# Substitutions in a minibinder directed at a RelE/ParE family toxin

The target was a type II toxin-antitoxin system RelE/ParE family toxin from Cytophagales.

Target sequence: MTDIYFSQEAEQQLEEIVNYLSENWSEQVKINFLALLADKLQLIVQMPEMYRRSEKREGLRECVLNRQTVLYYKTTPDSIEVVALLSARRGPDE

Starting minibinder sequence: NSAYRKAIEPIGNAIKFLEGGKGLPESLLEKLKDLASKFTNDKDKRIREEGQAIMKILNFIKANAKDPEKVKKAIIVLIEQLANFKDDLKKRLQ

Co-folded model of the target and the binder:
Amino acid sequence: MTDIYFSQEAEQQLEEIVNYLSENWSEQVKINFLALLADKLQLIVQMPEMYRRSEKREGLRECVLNRQTVLYYKTTPDSIEVVALLSARRGPDE
Amino acid sequence: NSAYRKAIEPIGNAIKFLEGGKGLPESLLEKLKDLASKFTNDKDKRIREEGQAIMKILNFIKANAKDPEKVKKAIIVLIEQLANFKDDLKKRLQ
Repeated sequence: MTDIYFSQEAEQQLEEIVNYLSENWSEQVKINFLALLADKLQLIVQMPEMYRRSEKREGLRECVLNRQTVLYYKTTPDSIEVVALLSARRGPDE
Repeated sequence: NSAYRKAIEPIGNAIKFLEGGKGLPESLLEKLKDLASKFTNDKDKRIREEGQAIMKILNFIKANAKDPEKVKKAIIVLIEQLANFKDDLKKRLQ
């Protein structure tokens, strides 16, 4: 079984995103984001080498969650580390 | 670059078909493998790595053809990586 975990930085970034969505949009928008995140994590676990490598973050792969958030991760033989959750430069879904 | 230009429309058509939810017919799989194989040794690192990722996804689908849930999930990732590839090819032409 391959373990997947979040770095301390990624955990803080996730908390910031969740708080932003809850405060500025709605509880339902937050729930939808977390469901999307969970779905993408399952895809990464199943196919860890299928997402393209990042040009700017050497050694990391990138998974676009939505128009606003990109998930960066790396793999080892035993595990997958989510290293960051960062803004994709665009605003909320218009 | 003629190869980049020639790939854009077939990739777009493949994305449109796959988003229709009808799976990945063998003829489309072989067309996409032929197309992606032209870029797996490309001089542009980003294009090369994207071609390699698409090839890995196509091989995964073929190897797991008897498992509909694995195929469904892999098609989701395939659509995402084809969209990334199309965008990066377009950027190189402009």

All structures and outcomes described here were computed, and none was measured experimentally.

## The surface around target Met47

The first mutant combined I57W, K73F and A74L, and its predicted binding was far weaker than that of the starting design, the initial incumbent. Binder Ile57 had rested on target Met50, Lys73 on target Leu43 and Gln46, and Ala74 on target Met47. The mutant could not be placed reliably, perhaps because the larger side chains crowded this surface.

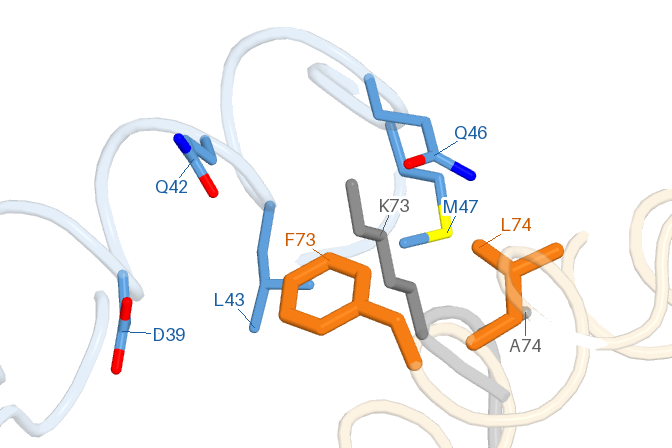
K73F and A74L are overlaid on the incumbent's pose near target Leu43, Gln46 and Met47, with old side chains gray, new ones orange and target residues blue. Dashes in these pictures mark polar contacts in a single prediction; only those that persist from model to model count as bonds in the text.

Versus the incumbent, the I57Y, V77R and E80K mutant was predicted to be a much weaker binder. Binder Val77 had lain against target Leu43, Met47 and Tyr51, while Glu80 paired with target Lys40. No dependable pose emerged. Plausibly, arginine brought charge into a nonpolar patch and lysine turned attraction into repulsion, although the tyrosine may also have contributed.

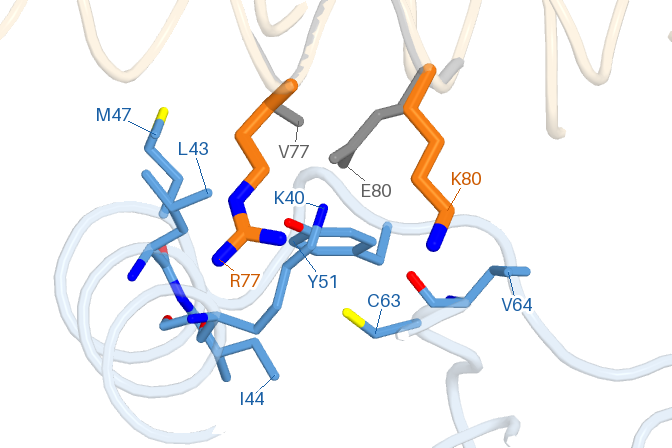
V77R and E80K are overlaid on the incumbent's pose near target Lys40, Leu43, Met47 and Tyr51.

## The periphery and the charged contacts

A3L registered as a change with little expected effect on affinity. Neither alanine nor leucine at this position in binder helix 1 made lasting contact with the target.

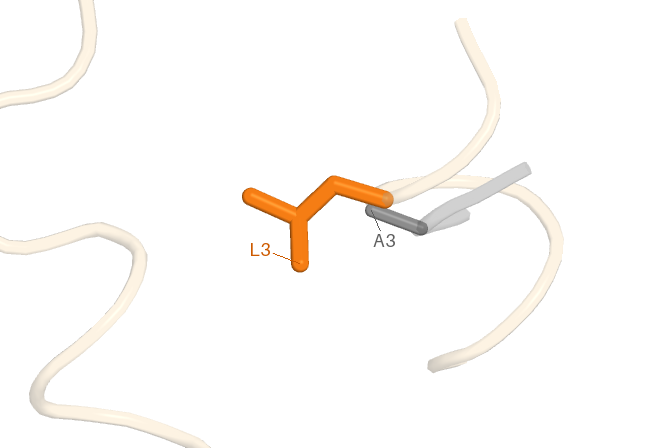
A3L is shown with no target residue close enough to be drawn.

With R46V, K56H and K73R, modelled binding was essentially unaffected, although the pose changed. Binder Arg46 had formed salt bridges with target Glu55 and Glu62, whereas valine lay against target Arg90. Binder His56 exchanged the lysine's salt bridge to target Glu49 for hydrogen bonds to the target backbone from Glu49 to Tyr51, and Arg73 hydrogen-bonded to target Gln46. These gains may have offset the losses, but the incumbent was retained.

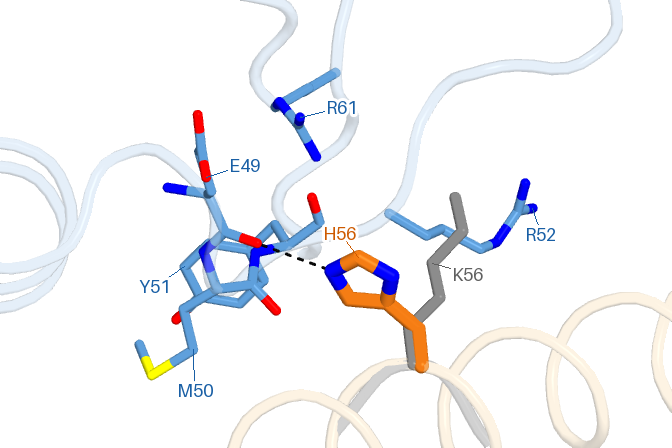
K56H is shown near target Glu49, Met50, Tyr51 and Arg52, with the old binder laid onto the new pose.

When I76L, V77A and E80K were assessed together, predicted binding fell far below the incumbent's, and no reliable complex was obtained. Binder Ile76 had only grazed target Leu43. The likelier causes were therefore reduced nonpolar packing by Ala77 and the loss of Glu80, which had both paired with target Lys40 and hydrogen-bonded to target Tyr51.

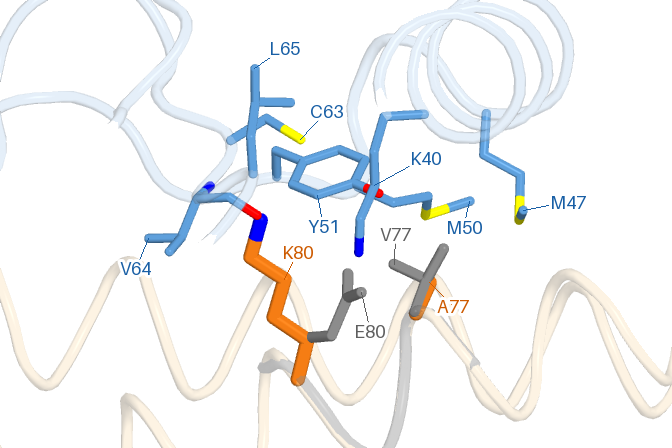
V77A and E80K are overlaid on the incumbent's pose near target Lys40, Met47 and Tyr51.

Against the incumbent, the R46E, E49D and D88L mutant was expected to bind far more weakly. Binder Glu49 had leaned on target Arg53, and binder Asp88 had paired with target Arg52. The mutant's placement was uncertain, but a glutamate at position 46 would presumably be repelled by the arginine's former partners, target Glu55 and Glu62.

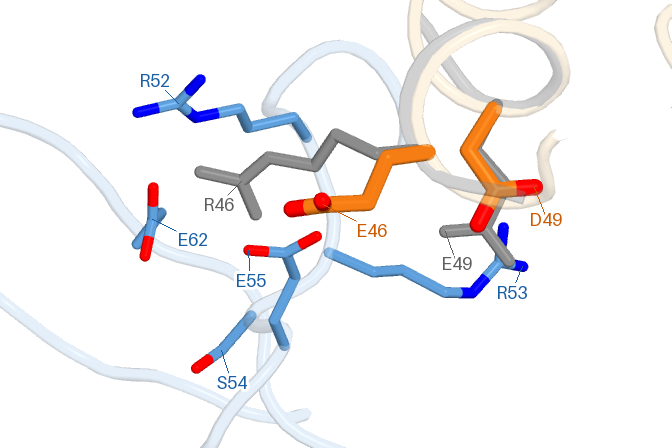
R46E and E49D are overlaid on the incumbent's pose near target Arg52, Arg53, Glu55 and Glu62.

## The target loop from Met50 to Arg52 and its flanks

A53L registered as a large predicted gain in affinity, and this mutant became the incumbent. Alanine in binder helix 3 had scarcely reached target Met50, whereas leucine lay against Met50, Tyr51 and Arg52, apparently filling unused space. Binder Lys73 also gained a hydrogen bond to target Gln46 and Val77 reached target Met50, while Ala74 lost contact with target Met47.

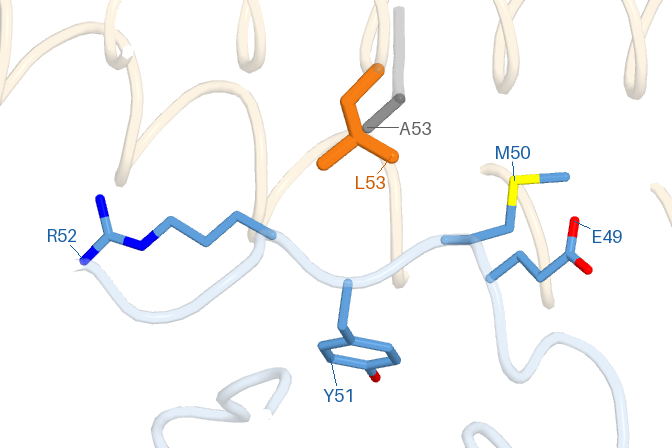
A53L is shown with target Glu49, Met50, Tyr51 and Arg52.

With L53N, K73E and Q81L, computed binding suffered severely, and no credible pose remained. Polar asparagine probably could not reproduce the leucine's packing, and the charge beside target Leu43 and Gln46 was reversed. Binder Gln81 had also hydrogen-bonded to the backbone of target Arg52, which a leucine side chain cannot do.

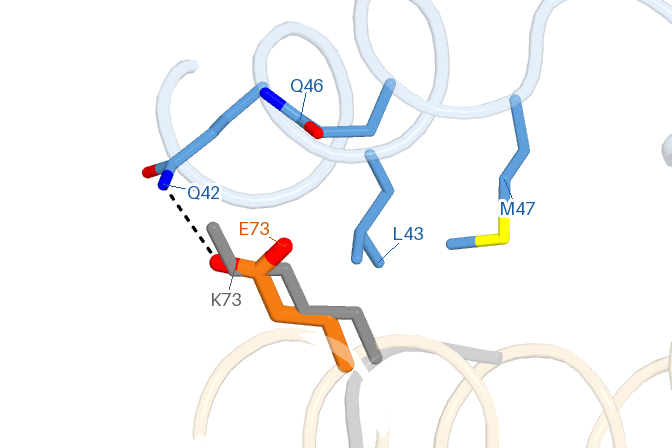
K73E is shown with target Gln42, Leu43, Gln46 and Met47.

The N84L mutant had predicted binding on par with the incumbent's and was not adopted. Like asparagine, leucine rested against target Arg52, whose long side chain offers nonpolar surface as well as charge. Binder Glu80 lost its hydrogen bond to target Tyr51 without evident cost.

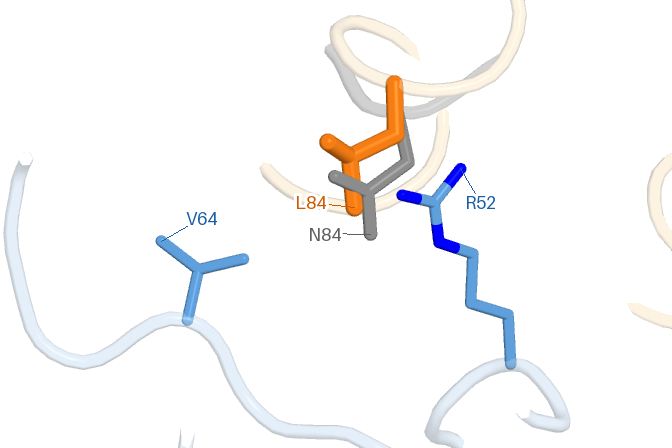
N84L is shown with target Arg52 and Val64.

Relative to the incumbent, the E50L, K73A and N84H mutant was modelled as a far weaker binder. Position 50 lost its salt bridge to target Arg52, Ala73 only brushed the target helix, and binder Arg46 released the backbone of target Arg53. New hydrogen bonds from binder His84 and Gln81 to target Arg52 apparently did not compensate.

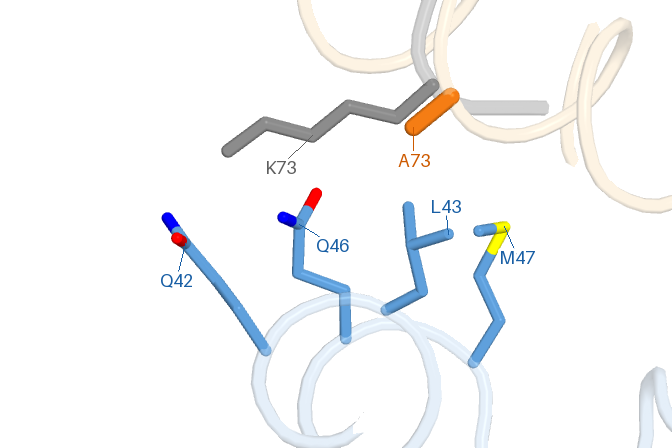
K73A is shown with target Leu43, Gln46 and Met47.

N13D, F60Y and N84L together brought a predicted gain in affinity, and all joined A53L in the new incumbent. Binder residue 13 still made no stable contact, Tyr60 covered target Met47 and Met50 as phenylalanine had, and Leu84 stayed on target Arg52. Some contacts disappeared, including the salt bridge from binder Arg92 to target Glu55. The contacts thus did not explain the gain, and N84L alone had been neutral.

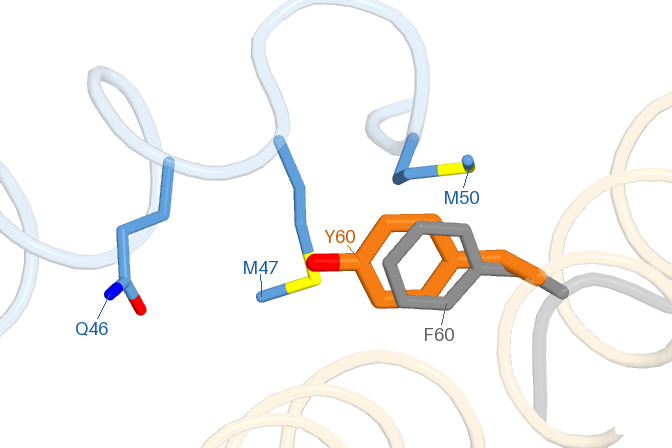
F60Y is shown with target Gln46, Met47 and Met50.

With I76F, Q81V and the reversion L84N, modelled binding deteriorated sharply. Binder Phe76 still hardly met target Leu43, and Asn84 remained on target Arg52. Val81, however, lost the glutamine's packing on target Tyr51 and its hydrogen bond to the Arg52 backbone, making it the likeliest, though unisolated, cause.

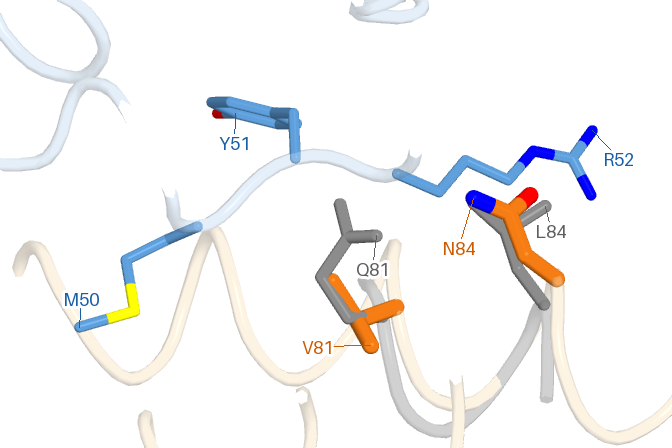
Q81V and L84N are shown with target Met50, Tyr51 and Arg52.

## Along binder helix 3

For the K45H mutant, computed binding was level with that of the incumbent, which was kept. Neither side chain engaged the target persistently, so the lysine's charge appeared dispensable.

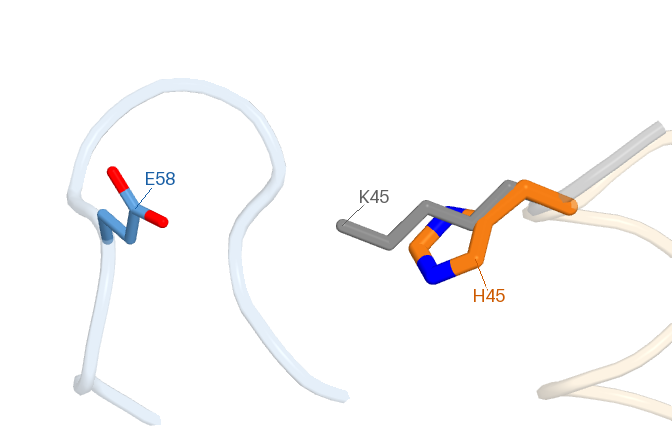
K45H is shown with target Glu58.

Compared with the incumbent, the K45R, K56F and Q81L mutant was predicted to bind much more weakly, and its position on the target was unresolved. Binder residue 45 had made no steady contact. More plausibly, the loss arose because Phe56 could not form a salt bridge with target Glu49, nor Leu81 a hydrogen bond with the target backbone.

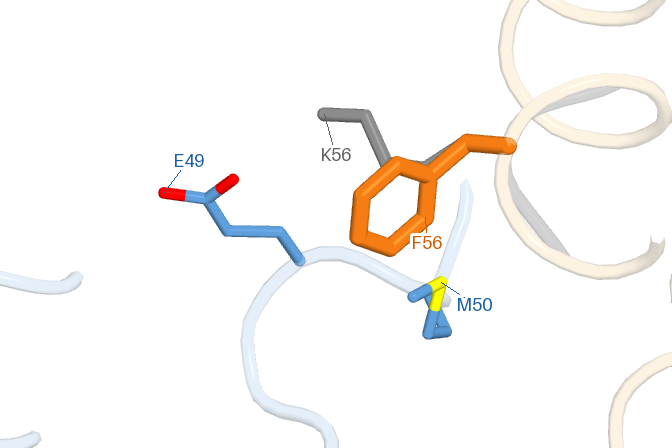
K56F is overlaid on the incumbent's pose near target Glu49 and Met50.

L53F registered as a large predicted loss of affinity. Phenylalanine retained the leucine's partners and added target Glu49, but binder Val77 came away from target Leu43. The rigid ring may have overfilled a space that alanine had underfilled, so that touching more residues did not mean a better fit.

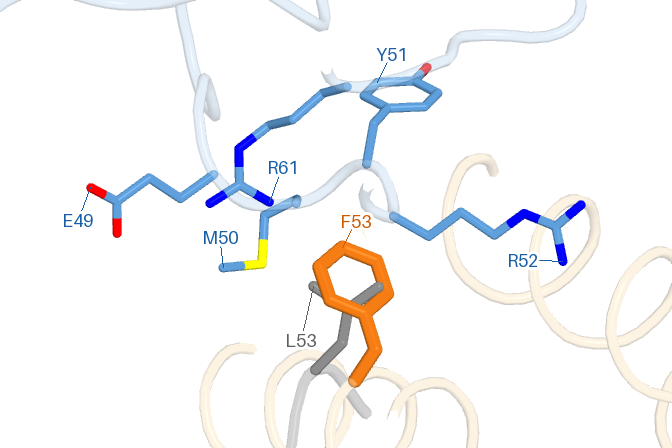
L53F is shown with target Glu49, Met50, Tyr51 and Arg52.

With R46K, E50S and K56L, expected binding suffered greatly. Binder Lys46 kept the salt bridge to target Glu55 but lost those links to Glu62 and the Arg53 backbone that arginine's broader guanidinium group had allowed. Ser50 and Leu56 gave up salt bridges to target Arg52 and Glu49, respectively, and binder Leu53 slipped off target Tyr51. This thinning of the polar network probably explained the result.

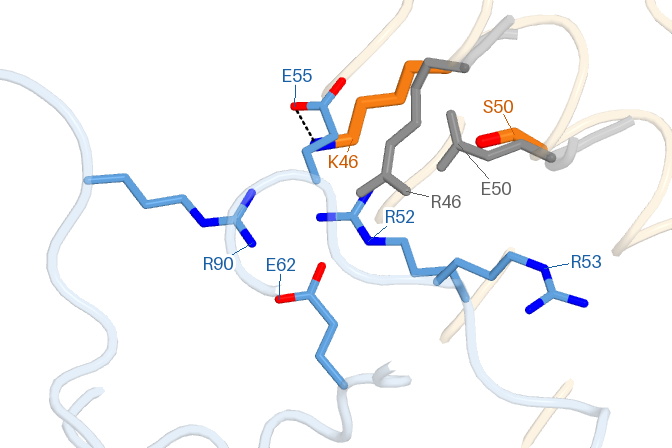
R46K and E50S are shown with target Arg52, Arg53, Glu55 and Glu62.

## Along binder helix 4

The D88T mutant showed predicted binding comparable to the incumbent's and was not carried forward. Threonine replaced the salt bridge to target Arg52 with a hydrogen bond, and binder Arg92 regained its pairing with target Glu55. A neutral polar partner therefore seemed sufficient here.

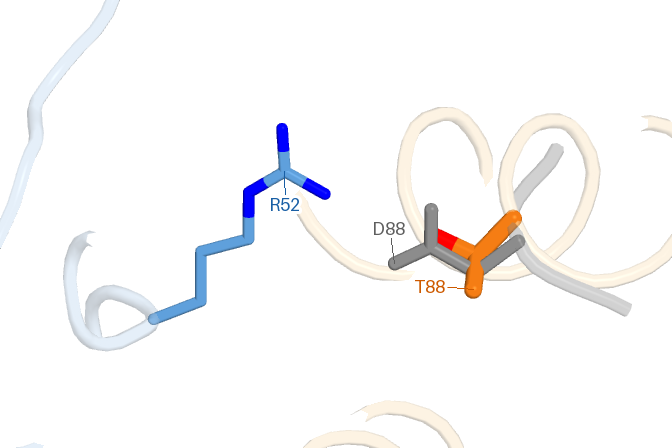
D88T is shown with target Arg52.

Versus the incumbent, the E49V, K73S and Q81A mutant was computed to be a far weaker binder, with no trustworthy pose. Binder Glu49 had only skimmed target Arg53. The shortened residues 73 and 81 were stronger suspects, since they probably no longer reached target Gln46 and the Arg52 backbone, respectively.

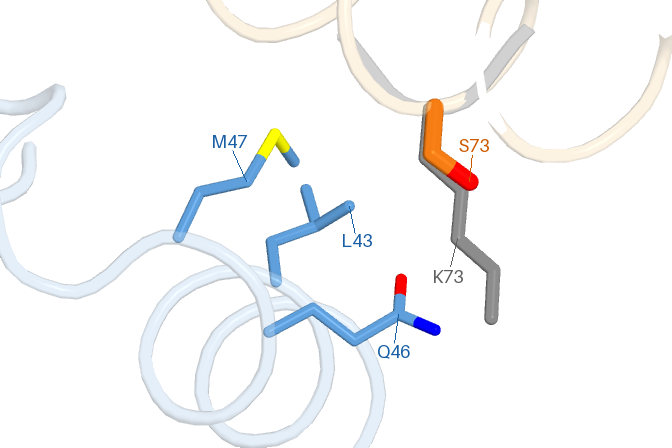
K73S is overlaid on the incumbent's pose near target Leu43, Gln46 and Met47.

Q81Y produced a large predicted loss of affinity. Tyrosine kept both the packing on target Tyr51 and the hydrogen bond to the Arg52 backbone. However, binder Arg46 lost its links to target Glu62 and the Arg53 backbone, and binder Tyr60 left target Met50, suggesting that the bulkier residue unseated helix 3.

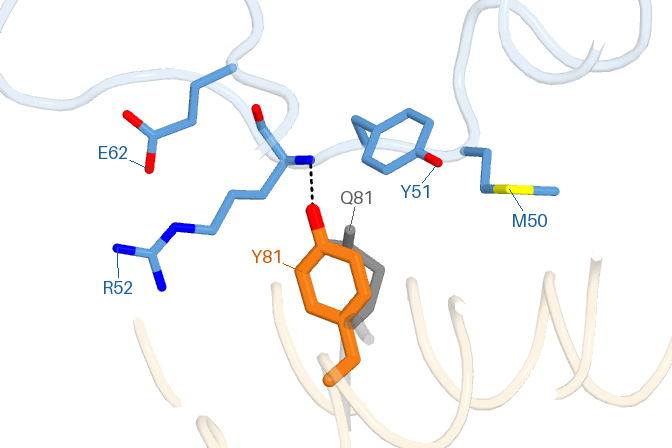
Q81Y is shown with target Met50, Tyr51, Arg52 and Glu62.

## The interface as a whole

The best design carried N13D, A53L, F60Y and N84L. Its interface was modelled with confidence, and it was predicted to bind far better than the starting design.

Final sequence: NSAYRKAIEPIGDAIKFLEGGKGLPESLLEKLKDLASKFTNDKDKRIREEGQLIMKILNYIKANAKDPEKVKKAIIVLIEQLALFKDDLKKRLQ

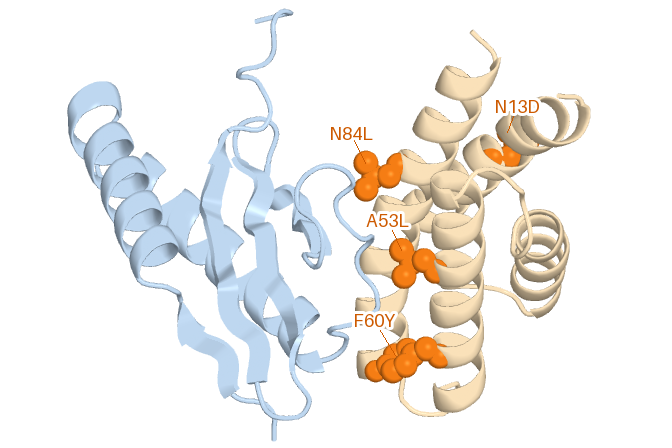
The final complex is shown with the target pale blue, the binder pale orange and the side chains changed by N13D, A53L, F60Y and N84L as orange spheres.

The predictions favored a closely fitted nonpolar centre on binder helices 3 and 4, with Leu53, Ile57, an aromatic residue at 60 and Val77 covering target Leu43, Met47, Met50 and Tyr51. Single substitutions gave the firmest evidence: leucine at 53 outperformed both alanine and phenylalanine, and glutamine at 81, a slender partner for the target backbone, outperformed tyrosine.

Around this centre they favored complementary polar residues, although that evidence came from combined substitutions. Binder Arg46 faced target Glu55 and Glu62, while binder Glu50, Lys56 and Glu80 paired with target Arg52, Glu49 and Lys40, respectively. A long basic side chain at 73 suited target Leu43 and Gln46. Position 84 accepted asparagine or leucine, and position 88 aspartate or threonine. The predictions disfavored aromatic bulk at 53 or 81, as well as combinations that reversed interface charges or removed salt bridges without adequate replacement.